# Designing an antibody Fv against a DZANK-type protein

The target was a DZANK-type domain-containing protein from *Deinococcus*.

Target sequence: MEHRTEEPVYRTPLRYRLCPKCARAVPISSPEHYCINDGSWLLEACPLCSAPIFSPYACYCASCGEALRAPDRQEDAMNSG

Starting Fv, with heavy (H:) and light (L:) chains each numbered sequentially: VH: QVQLQESGAEVMKPGASVKISCKATGYSITDSSMEWMKQRPGGGLEYIGEITPGYDTTYYNEKFKGKATFTADTSSNTAYMQLSSLTSEDSAVYYCARPYDGGFYWGQGTTLTVSS VL: DIELTQSPATLSVTPGDSVSLSCRASQSIWFLLHWYQQKSHEPPRLLIKYFRKLDSGIPSRFSGSGSGTDFTLSINSVETEDFGMYFCGQLYNRPITFGGGTKLEIK

This is the structural model for those sequences.
């Protein structure tokens, strides 16, 4: 999904928050800090190296390669919420 | 600069209600959730819940359902927490907080003392 | 709710000592464990995010380690400014929960 801004000038790319469980993404400008699907805290950046997330589809940090998902936790997230 | 200014200390009698305000400057409260925390004497922190004014949604920790009620006034950029049916166990410092990447921008805290 | 158990409750040390503070989660929280410092009459301050990443401006004598359920905050050569309360917090599932804290005090 492409994200567009109201100011199409030469600026930094839009940043996203990303759910580490279901991969739902929102723009960094969203007021949400929890995923509406599972109540997980949304990642604002790579938890290992702090690189911003520039793609709503990212599975891995583009800078250091750390996974942006906790795939072994999807079942636990649904049951522990 | 994100800054959260809470209302002043309160001394209340059991059974009363109190409304704590949290005025934000440096951002619009519609741009983030606002978290509320309780800290009793002796240091323990408890999460009360959150309001997301931009989506007009709330979440309450089960322990505080019926005790706490969140509202917001976007025209004054202020969030509120009302605590009802006060008891001595409600005596604590209450913080509003705006989350960011693992951390929070905290209000200065509102001390509530409930005594007979 | 995810319980966080901190130990010890109190550490009495002399400046220059090295210490370790423990935080254990009741279930795995991946690595979404954060450490906070709180001095008297102040709100908490973020020290370490994501179990081991120092927040901006935090001295390198602080470090974090651990995995899944068992996490450690280490302070190498405690300085007088380090005395106060230390909390762990999990931002993995809501409700957010915090440990009971460890008080670091001068011996």
């Amino acid at each position: 999904m492409e994200h567009r801004t109201e100011e199409p000038v030469y600026r930094t790319p839009l940043r996203y928050r990303l759910c580490p469980k279901c991969a739902r993404a929102v723009p960094i400008s969203s007021p949400e800090h929890y995923c509406i699907n599972d109540g997980s805290w949304l990642l604002e950046a790579c938890p290992l190296c702090s690189a911003p997330i520039f793609s709503p589809y990212a599975c891995y940090c583009a800078s250091c390669g750390e996974a942006l998902r906790a795939p072994d936790r999807q079942e636990d997230a649904m049951n522990s919420g | 600069q994100v800054q959260l200014q809470e209302s002043g200390a309160e001394v209340m009698k059991p059974g009363a209600s109190v409304k704590i305000s949290c005025k934000a400057t440096g951002y619009s409260i519609t741009d983030s959730s606002m978290e509320w925390m309780k800290q009793r004497p002796g240091g323990g922190l408890e999460y009360i819940g959150e309001i997301t004014p931009g989506y007009d949604t709330t979440y309450y920790n089960e322990k505080f359902k019926g005790k706490a009620t969140f509202t917001a006034d976007t025209s004054s950029n202020t969030a509120y927490m009302q605590l009802s049916s006060l008891t001595s166990e409600d005596s604590a410092v209450y913080y509003c907080a705006r989350p960011y990447d693992g951390g929070f921008y905290w209000g200065q805290g509102t001390t509530l003392t409930v005594s007979s | 709710d995810i319980e966080l158990t901190q130990s010890p409750a109190t550490l009495s040390v002399t400046p220059g000592d090295s210490v370790s503070l423990s935080c254990r989660a009741s279930q795995s929280i991946w690595f979404l464990l954060h450490w906070y410092q709180q001095k008297s009459h102040e709100p908490p301050r973020l020290l370490i995010k994501y179990f081991r990443k120092l927040d901006s401006g935090i001295p390198s004598r602080f470090s974090g380690s651990g995995s899944g359920t068992d996490f450690t905050l280490s302070i190498n050569s405690v300085e007088t400014e380090d005395f106060g309360m230390y909390f762990c917090g999990q931002l993995y599932n809501r409700p957010i929960t915090f440990g009971g804290g460890t008080k670091l005090e001068i011996k």

All structures were computed, and every statement about binding rests on a prediction, not a measurement.

## The loops facing His33, Tyr34 and Trp41

Step 1 combined H:Asp31→Asn, L:Leu91→Trp and L:Arg94→Ala. H:Asp31 had grazed target Ser29–Pro31 (target residues carry no prefix), L:Leu91 had packed against Trp41, and L:Arg94 had met Tyr34 and the Gly39 backbone. Predicted binding went down, and the starting design remained the current lead. No reliable pose emerged to explain why.

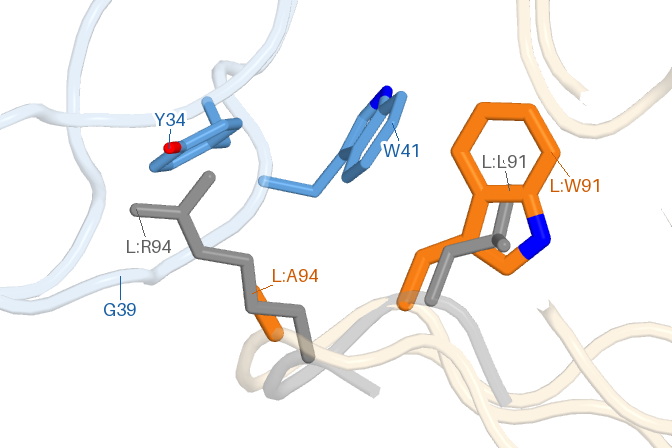
L:Arg94→Ala and L:Leu91→Trp near Tyr34, Gly39 and Trp41, with old side chains gray, new ones orange and target residues blue. Dashes in these pictures mark polar contacts in a single prediction; the text goes by what most predictions agree on, which may be fewer bonds.

Step 2, H:Ser32→Asp, replaced a hydrogen-bond partner of His33. The variant was predicted to bind more strongly and became the current lead. Aspartate kept the bond, and its carboxylate may suit histidine better than a hydroxyl does.

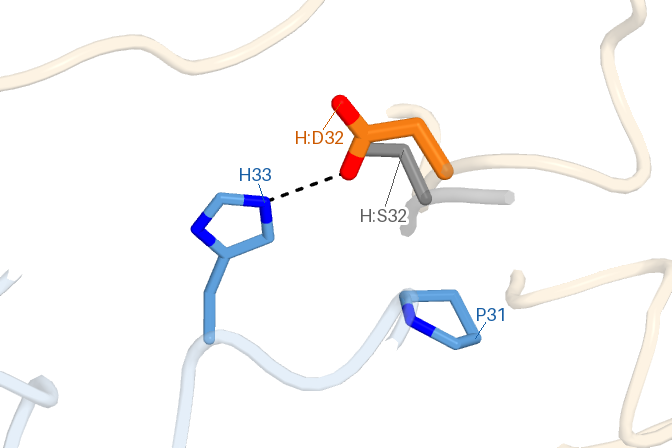
H:Ser32→Asp beside Pro31 and His33.

Step 3 made H:Pro99→Asn, L:Tyr50→Pro and L:Arg52→Lys, where the old residues had rested against His33 and Trp41, Pro47, and Leu48, respectively. Against the current lead, modelled binding proved inferior. The pose shifted, and although asparagine added a backbone hydrogen bond to His33, both light-chain positions lost their packing, possibly outweighing that gain.

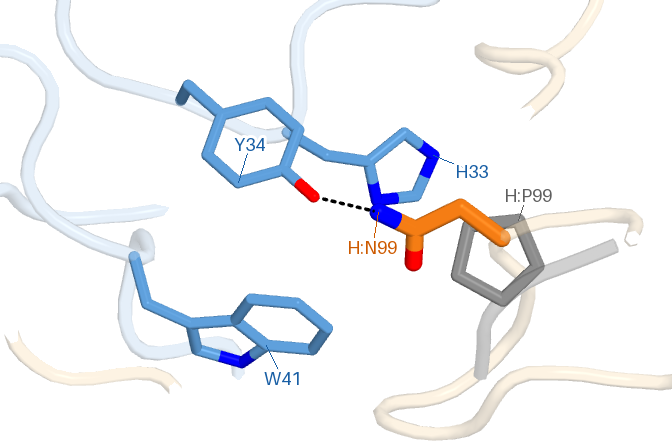
H:Pro99→Asn with His33, Tyr34 and Trp41.

## The light-chain face and the heavy-chain rim

Step 4 introduced H:Ser33→Leu, L:Phe31→Trp and L:Lys53→Arg. The phenylalanine had contacted Pro47 and Glu66, while the serine skimmed Pro31 and His33, and the lysine Cys49 and Ser50. Predicted binding showed no clear movement, so the current lead stood. Leucine reached Tyr34, tryptophan reached Leu48 and arginine hydrogen-bonded to Ser50, but these added contacts brought no evident benefit.

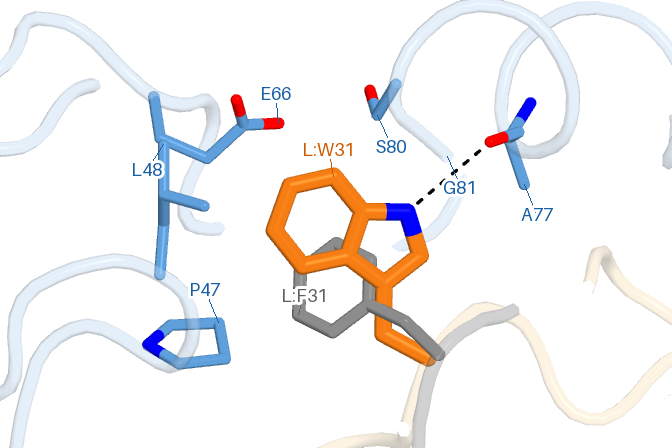
L:Phe31→Trp with Pro47, Leu48 and Glu66.

Step 5, L:Leu32→Tyr, enlarged a side chain lying against Leu43. The variant was predicted to bind less strongly and was dropped. Tyrosine packed against Pro20 and Trp41 instead, while neighbouring L:Phe31 lost Glu66, suggesting that the ring disturbed the surrounding fit.

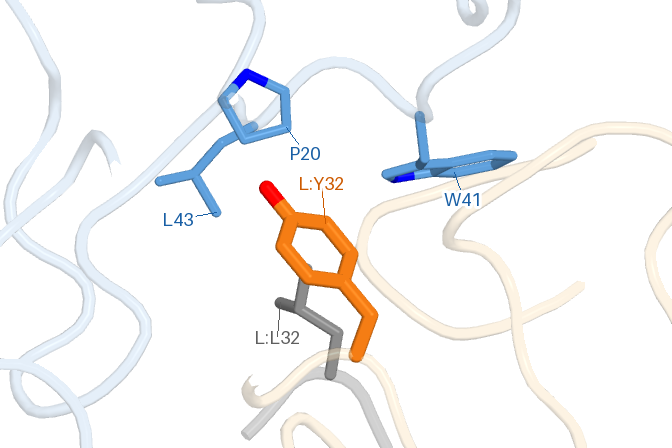
L:Leu32→Tyr among Pro20, Trp41 and Leu43.

Step 6 joined H:Thr52→Ile, H:Tyr100→Arg and H:Asp101→Ser. Threonine had touched Pro31, tyrosine had lacked a stable partner, and aspartate had lain against Glu44. Computed binding was superior to that of the current lead, and all three swaps were retained. Isoleucine stayed on Pro31, arginine brushed Glu44, and serine made a backbone hydrogen bond to Glu44. Less negative charge beside that glutamate may have helped, although no swap was tested alone.

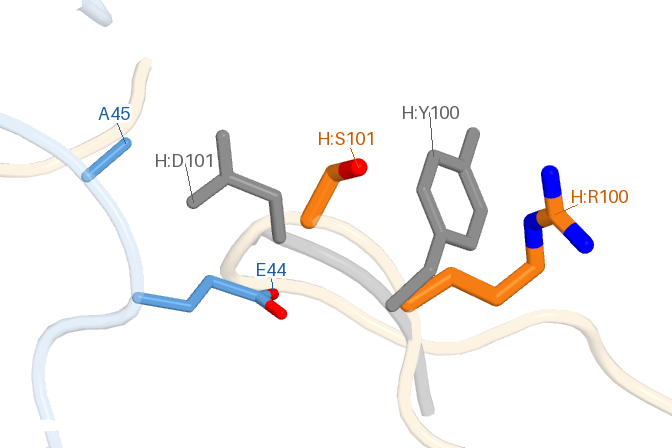
H:Asp101→Ser and H:Tyr100→Arg near Glu44 and Ala45.

Step 7, H:Asp32→Ser, returned the partner of His33 to its original identity. The predicted effect on binding was downward, so aspartate stayed. Serine now only grazed Pro31 and His33, and H:Glu35 lost a hydrogen bond to Tyr34, supporting the idea that aspartate secured this region better.

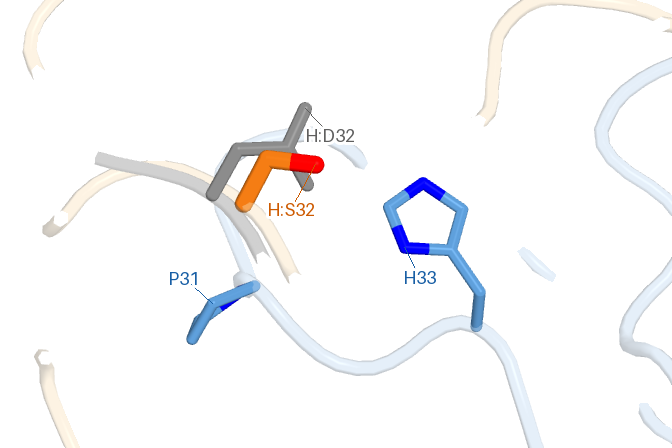
H:Asp32→Ser beside Pro31 and His33.

## Contacts around Lys21, Pro31 and Pro47

Step 8 combined H:Ser33→Pro, L:Tyr50→Ser and L:Asn93→Glu. Serine had skimmed Pro31 and His33, tyrosine had hydrogen-bonded to Trp41 and covered Leu43 and Pro47, and asparagine had bonded to Lys21. The variant was expected to bind far less strongly and was discarded. No dependable pose was obtained, so loss of the well-connected tyrosine was only one possible cause.

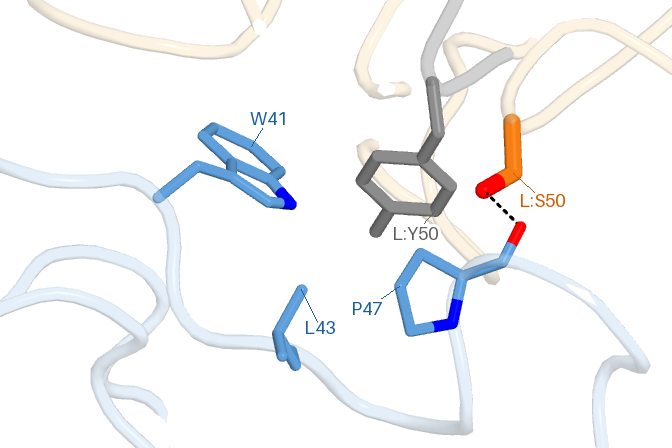
L:Tyr50→Ser with Trp41, Leu43 and Pro47.

Step 9 made L:Trp30→Ile, L:Asn93→Ser and L:Ile96→Leu. Tryptophan had contacted Lys21, Ala70 and Pro71, asparagine had bonded to Lys21, and isoleucine had touched Tyr34. In predicted binding the variant surpassed the current lead, which it replaced. L:Ile30 settled against Pro20 and Ala70, L:Ser93 gave up the Lys21 bond, and L:Leu96 kept Tyr34. L:Phe31 also reached Pro20, so better hydrophobic packing there may have contributed to the joint gain.

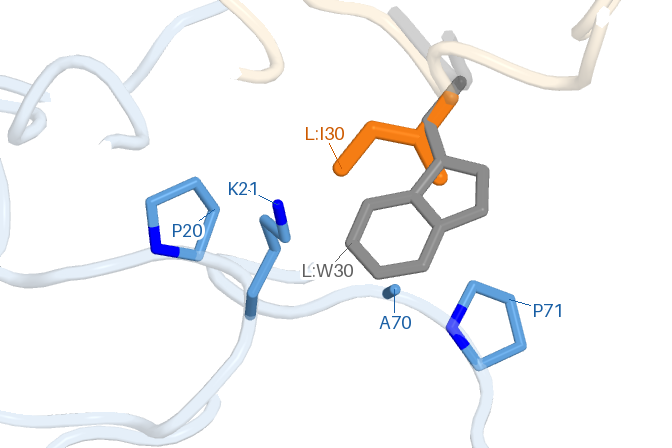
L:Trp30→Ile near Pro20, Lys21, Ala70 and Pro71.

Step 10, H:Ser33→Gly, removed a side chain in slight contact with Pro31 and His33. Modelled binding stayed about level, and serine was kept. Glycine still brushed Pro31, suggesting that the hydroxyl had contributed little.

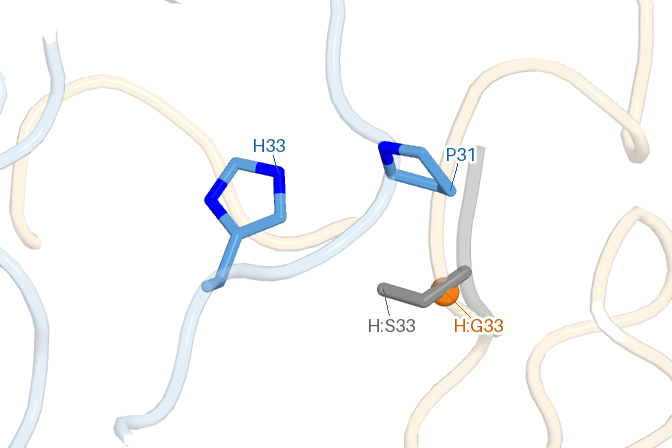
H:Ser33→Gly beside Pro31 and His33.

## The surroundings of Tyr34

Step 11, H:Glu35→Leu, changed a residue that both packed against and hydrogen-bonded to Tyr34. The variant was predicted to bind far less strongly and was rejected. Leucine lost Tyr34 and merely grazed Trp41, while L:Tyr50 lost its hold on Trp41. The glutamate's hydrogen bond, which leucine could not supply, apparently helped organize the wider interface.

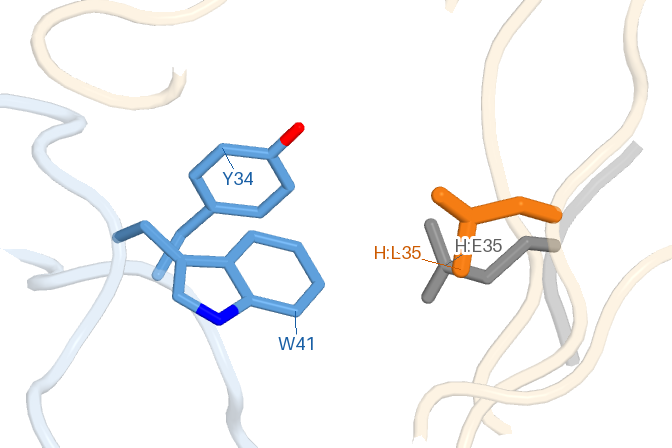
H:Glu35→Leu with Tyr34 and Trp41.

Step 12 introduced H:Ser33→Asn, H:Glu50→Val and L:Leu96→Val. Serine had lightly touched Pro31 and His33, and the other two had packed against Tyr34. Computed binding was far inferior to that of the current lead, which stood. Asparagine met His33 and L:Val96 retained Tyr34, but H:Val50 had no lasting contact, perhaps because it was too short.

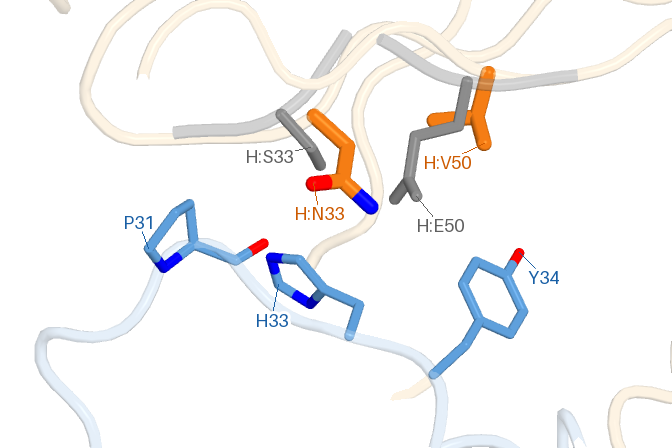
H:Ser33→Asn and H:Glu50→Val near Pro31, His33 and Tyr34.

Step 13 combined H:Asp32→Met, L:Ser93→His and L:Arg94→Leu. Aspartate had bonded to His33, serine had skimmed Lys21 and Asp38–Ser40, and arginine had engaged Tyr34 and Gly39. Predicted binding fell steeply, and none of the swaps was kept. Histidine packed against Gly39 and leucine preserved the arginine's contacts, but methionine touched His33 without a hydrogen bond. H:Glu35 also lost its bond to Tyr34, so weakened polar anchoring was a plausible cause.

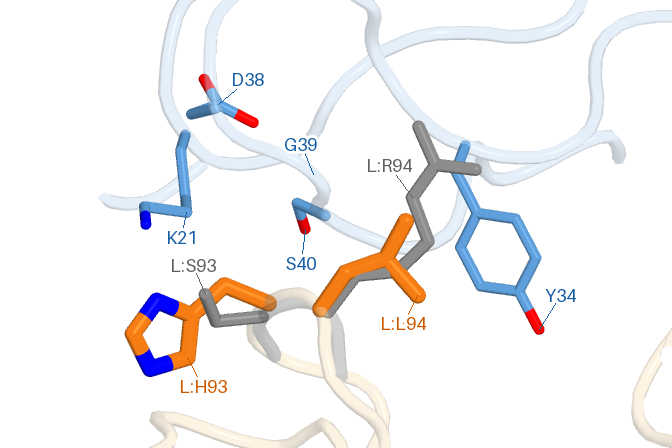
L:Ser93→His and L:Arg94→Leu with Lys21, Tyr34 and Asp38–Ser40.

## The surroundings of Trp41

Step 14 made H:Asp32→Asn, L:Phe31→Tyr and L:Tyr50→Leu. Aspartate had bonded to His33, and both rings had covered Leu43 and Pro47, with phenylalanine also reaching Pro20 and tyrosine Trp41. The variant was expected to bind much less strongly and was set aside. Asparagine kept the His33 bond, L:Tyr31 traded Pro20 for a hydrogen bond to the Leu68 backbone, and L:Leu50 lost Trp41. Those losses may have mattered, as may the missing aspartate charge.

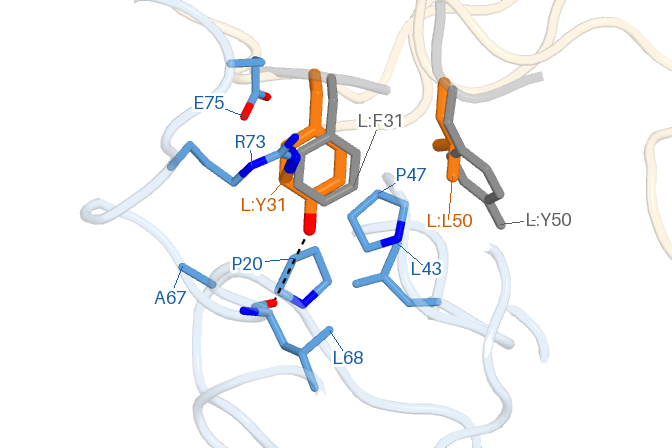
L:Phe31→Tyr and L:Tyr50→Leu with Pro20, Leu43, Pro47 and Leu68.

Step 15 joined H:Phe104→Trp, L:Leu32→Tyr and L:Lys53→Gly. The old residues had packed against Trp41, Pro20 and Leu48, respectively, with lysine also bonding to the Leu48 backbone. Beside the current lead, modelled binding was far poorer, and the variant was dropped. The new tryptophan scarcely reached Trp41, tyrosine touched Pro20 and Leu43, and glycine lost contact. L:Tyr50 also parted from Trp41, suggesting crowding by the larger rings.

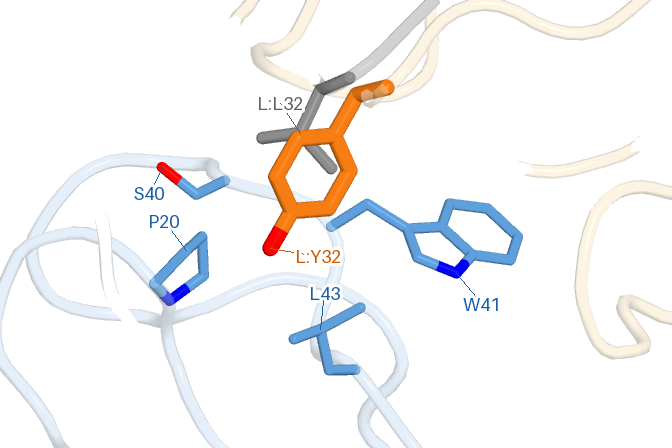
L:Leu32→Tyr among Pro20, Ser40, Trp41 and Leu43.

Step 16 introduced H:Gly103→Ala, L:Ser93→Pro and L:Arg94→Lys. Glycine had grazed Trp41, serine had skimmed Lys21 and Asp38–Ser40, and arginine had held Tyr34 and Gly39. Predicted binding dropped sharply, leaving the current lead in place. Proline may have distorted the loop that bonded to Gly39, but no trustworthy pose was available to show this.

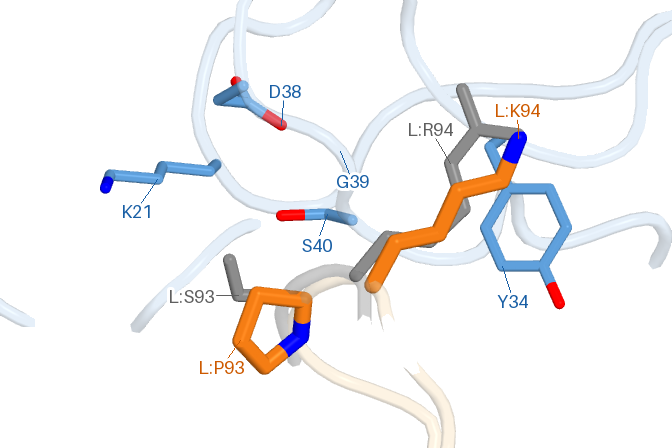
L:Arg94→Lys and L:Ser93→Pro near Lys21, Tyr34 and Asp38–Ser40.

Step 17, H:Gly103→Asn, added a side chain at the fringe of Trp41. The variant was predicted to bind about as strongly, and glycine was retained. Asparagine likewise only brushed Trp41, suggesting that this position had room to spare.

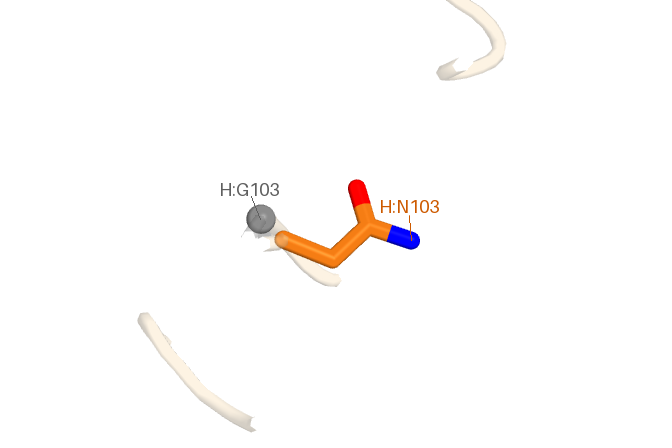
H:Gly103→Asn, with no target residue close enough to be drawn.

## What the target wants from a binder

The best design came from step 9 and carried the swaps of steps 2, 6 and 9. It had a confidently modelled interface and was predicted to bind far better than the start.

Its sequence was: VH: QVQLQESGAEVMKPGASVKISCKATGYSITDDSMEWMKQRPGGGLEYIGEIIPGYDTTYYNEKFKGKATFTADTSSNTAYMQLSSLTSEDSAVYYCARPRSGGFYWGQGTTLTVSS VL: DIELTQSPATLSVTPGDSVSLSCRASQSIIFLLHWYQQKSHEPPRLLIKYFRKLDSGIPSRFSGSGSGTDFTLSINSVETEDFGMYFCGQLYSRPLTFGGGTKLEIK

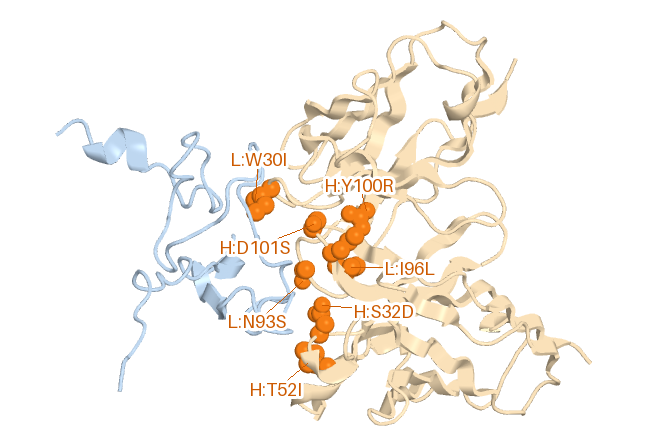
The final complex, with the target pale blue, the binder pale orange and side chains that differ from the start as orange spheres.

The predictions favored acidic hydrogen-bond partners for His33 and Tyr34, namely H:Asp32 and H:Glu35, both supported by single swaps. H:Glu50, L:Arg94 and L:Leu96 completed the packing around Tyr34. Trp41 was held by H:Pro99, H:Phe104, L:Leu91 and L:Tyr50, the last supplying both a ring and a hydrogen bond.

The favored design also placed hydrophobic side chains against the prolines: L:Ile30, L:Phe31 and L:Leu32 at Pro20, and H:Ile52 and H:Tyr55 at Pro31. Neutral H:Ser101 faced Glu44, while basic L:Arg52 and L:Lys53 met Glu66 and the Leu48 backbone. Evidence for these choices came largely from grouped swaps or modelled contacts.

The predictions argued against leucine at H:35, serine at H:32 and tyrosine at L:32. Every variant that replaced L:Tyr50 or L:Arg94 also fared worse, though always alongside other swaps. H:33 and H:103 tolerated some changes without benefit, and extra contacts alone did not reliably improve predicted binding.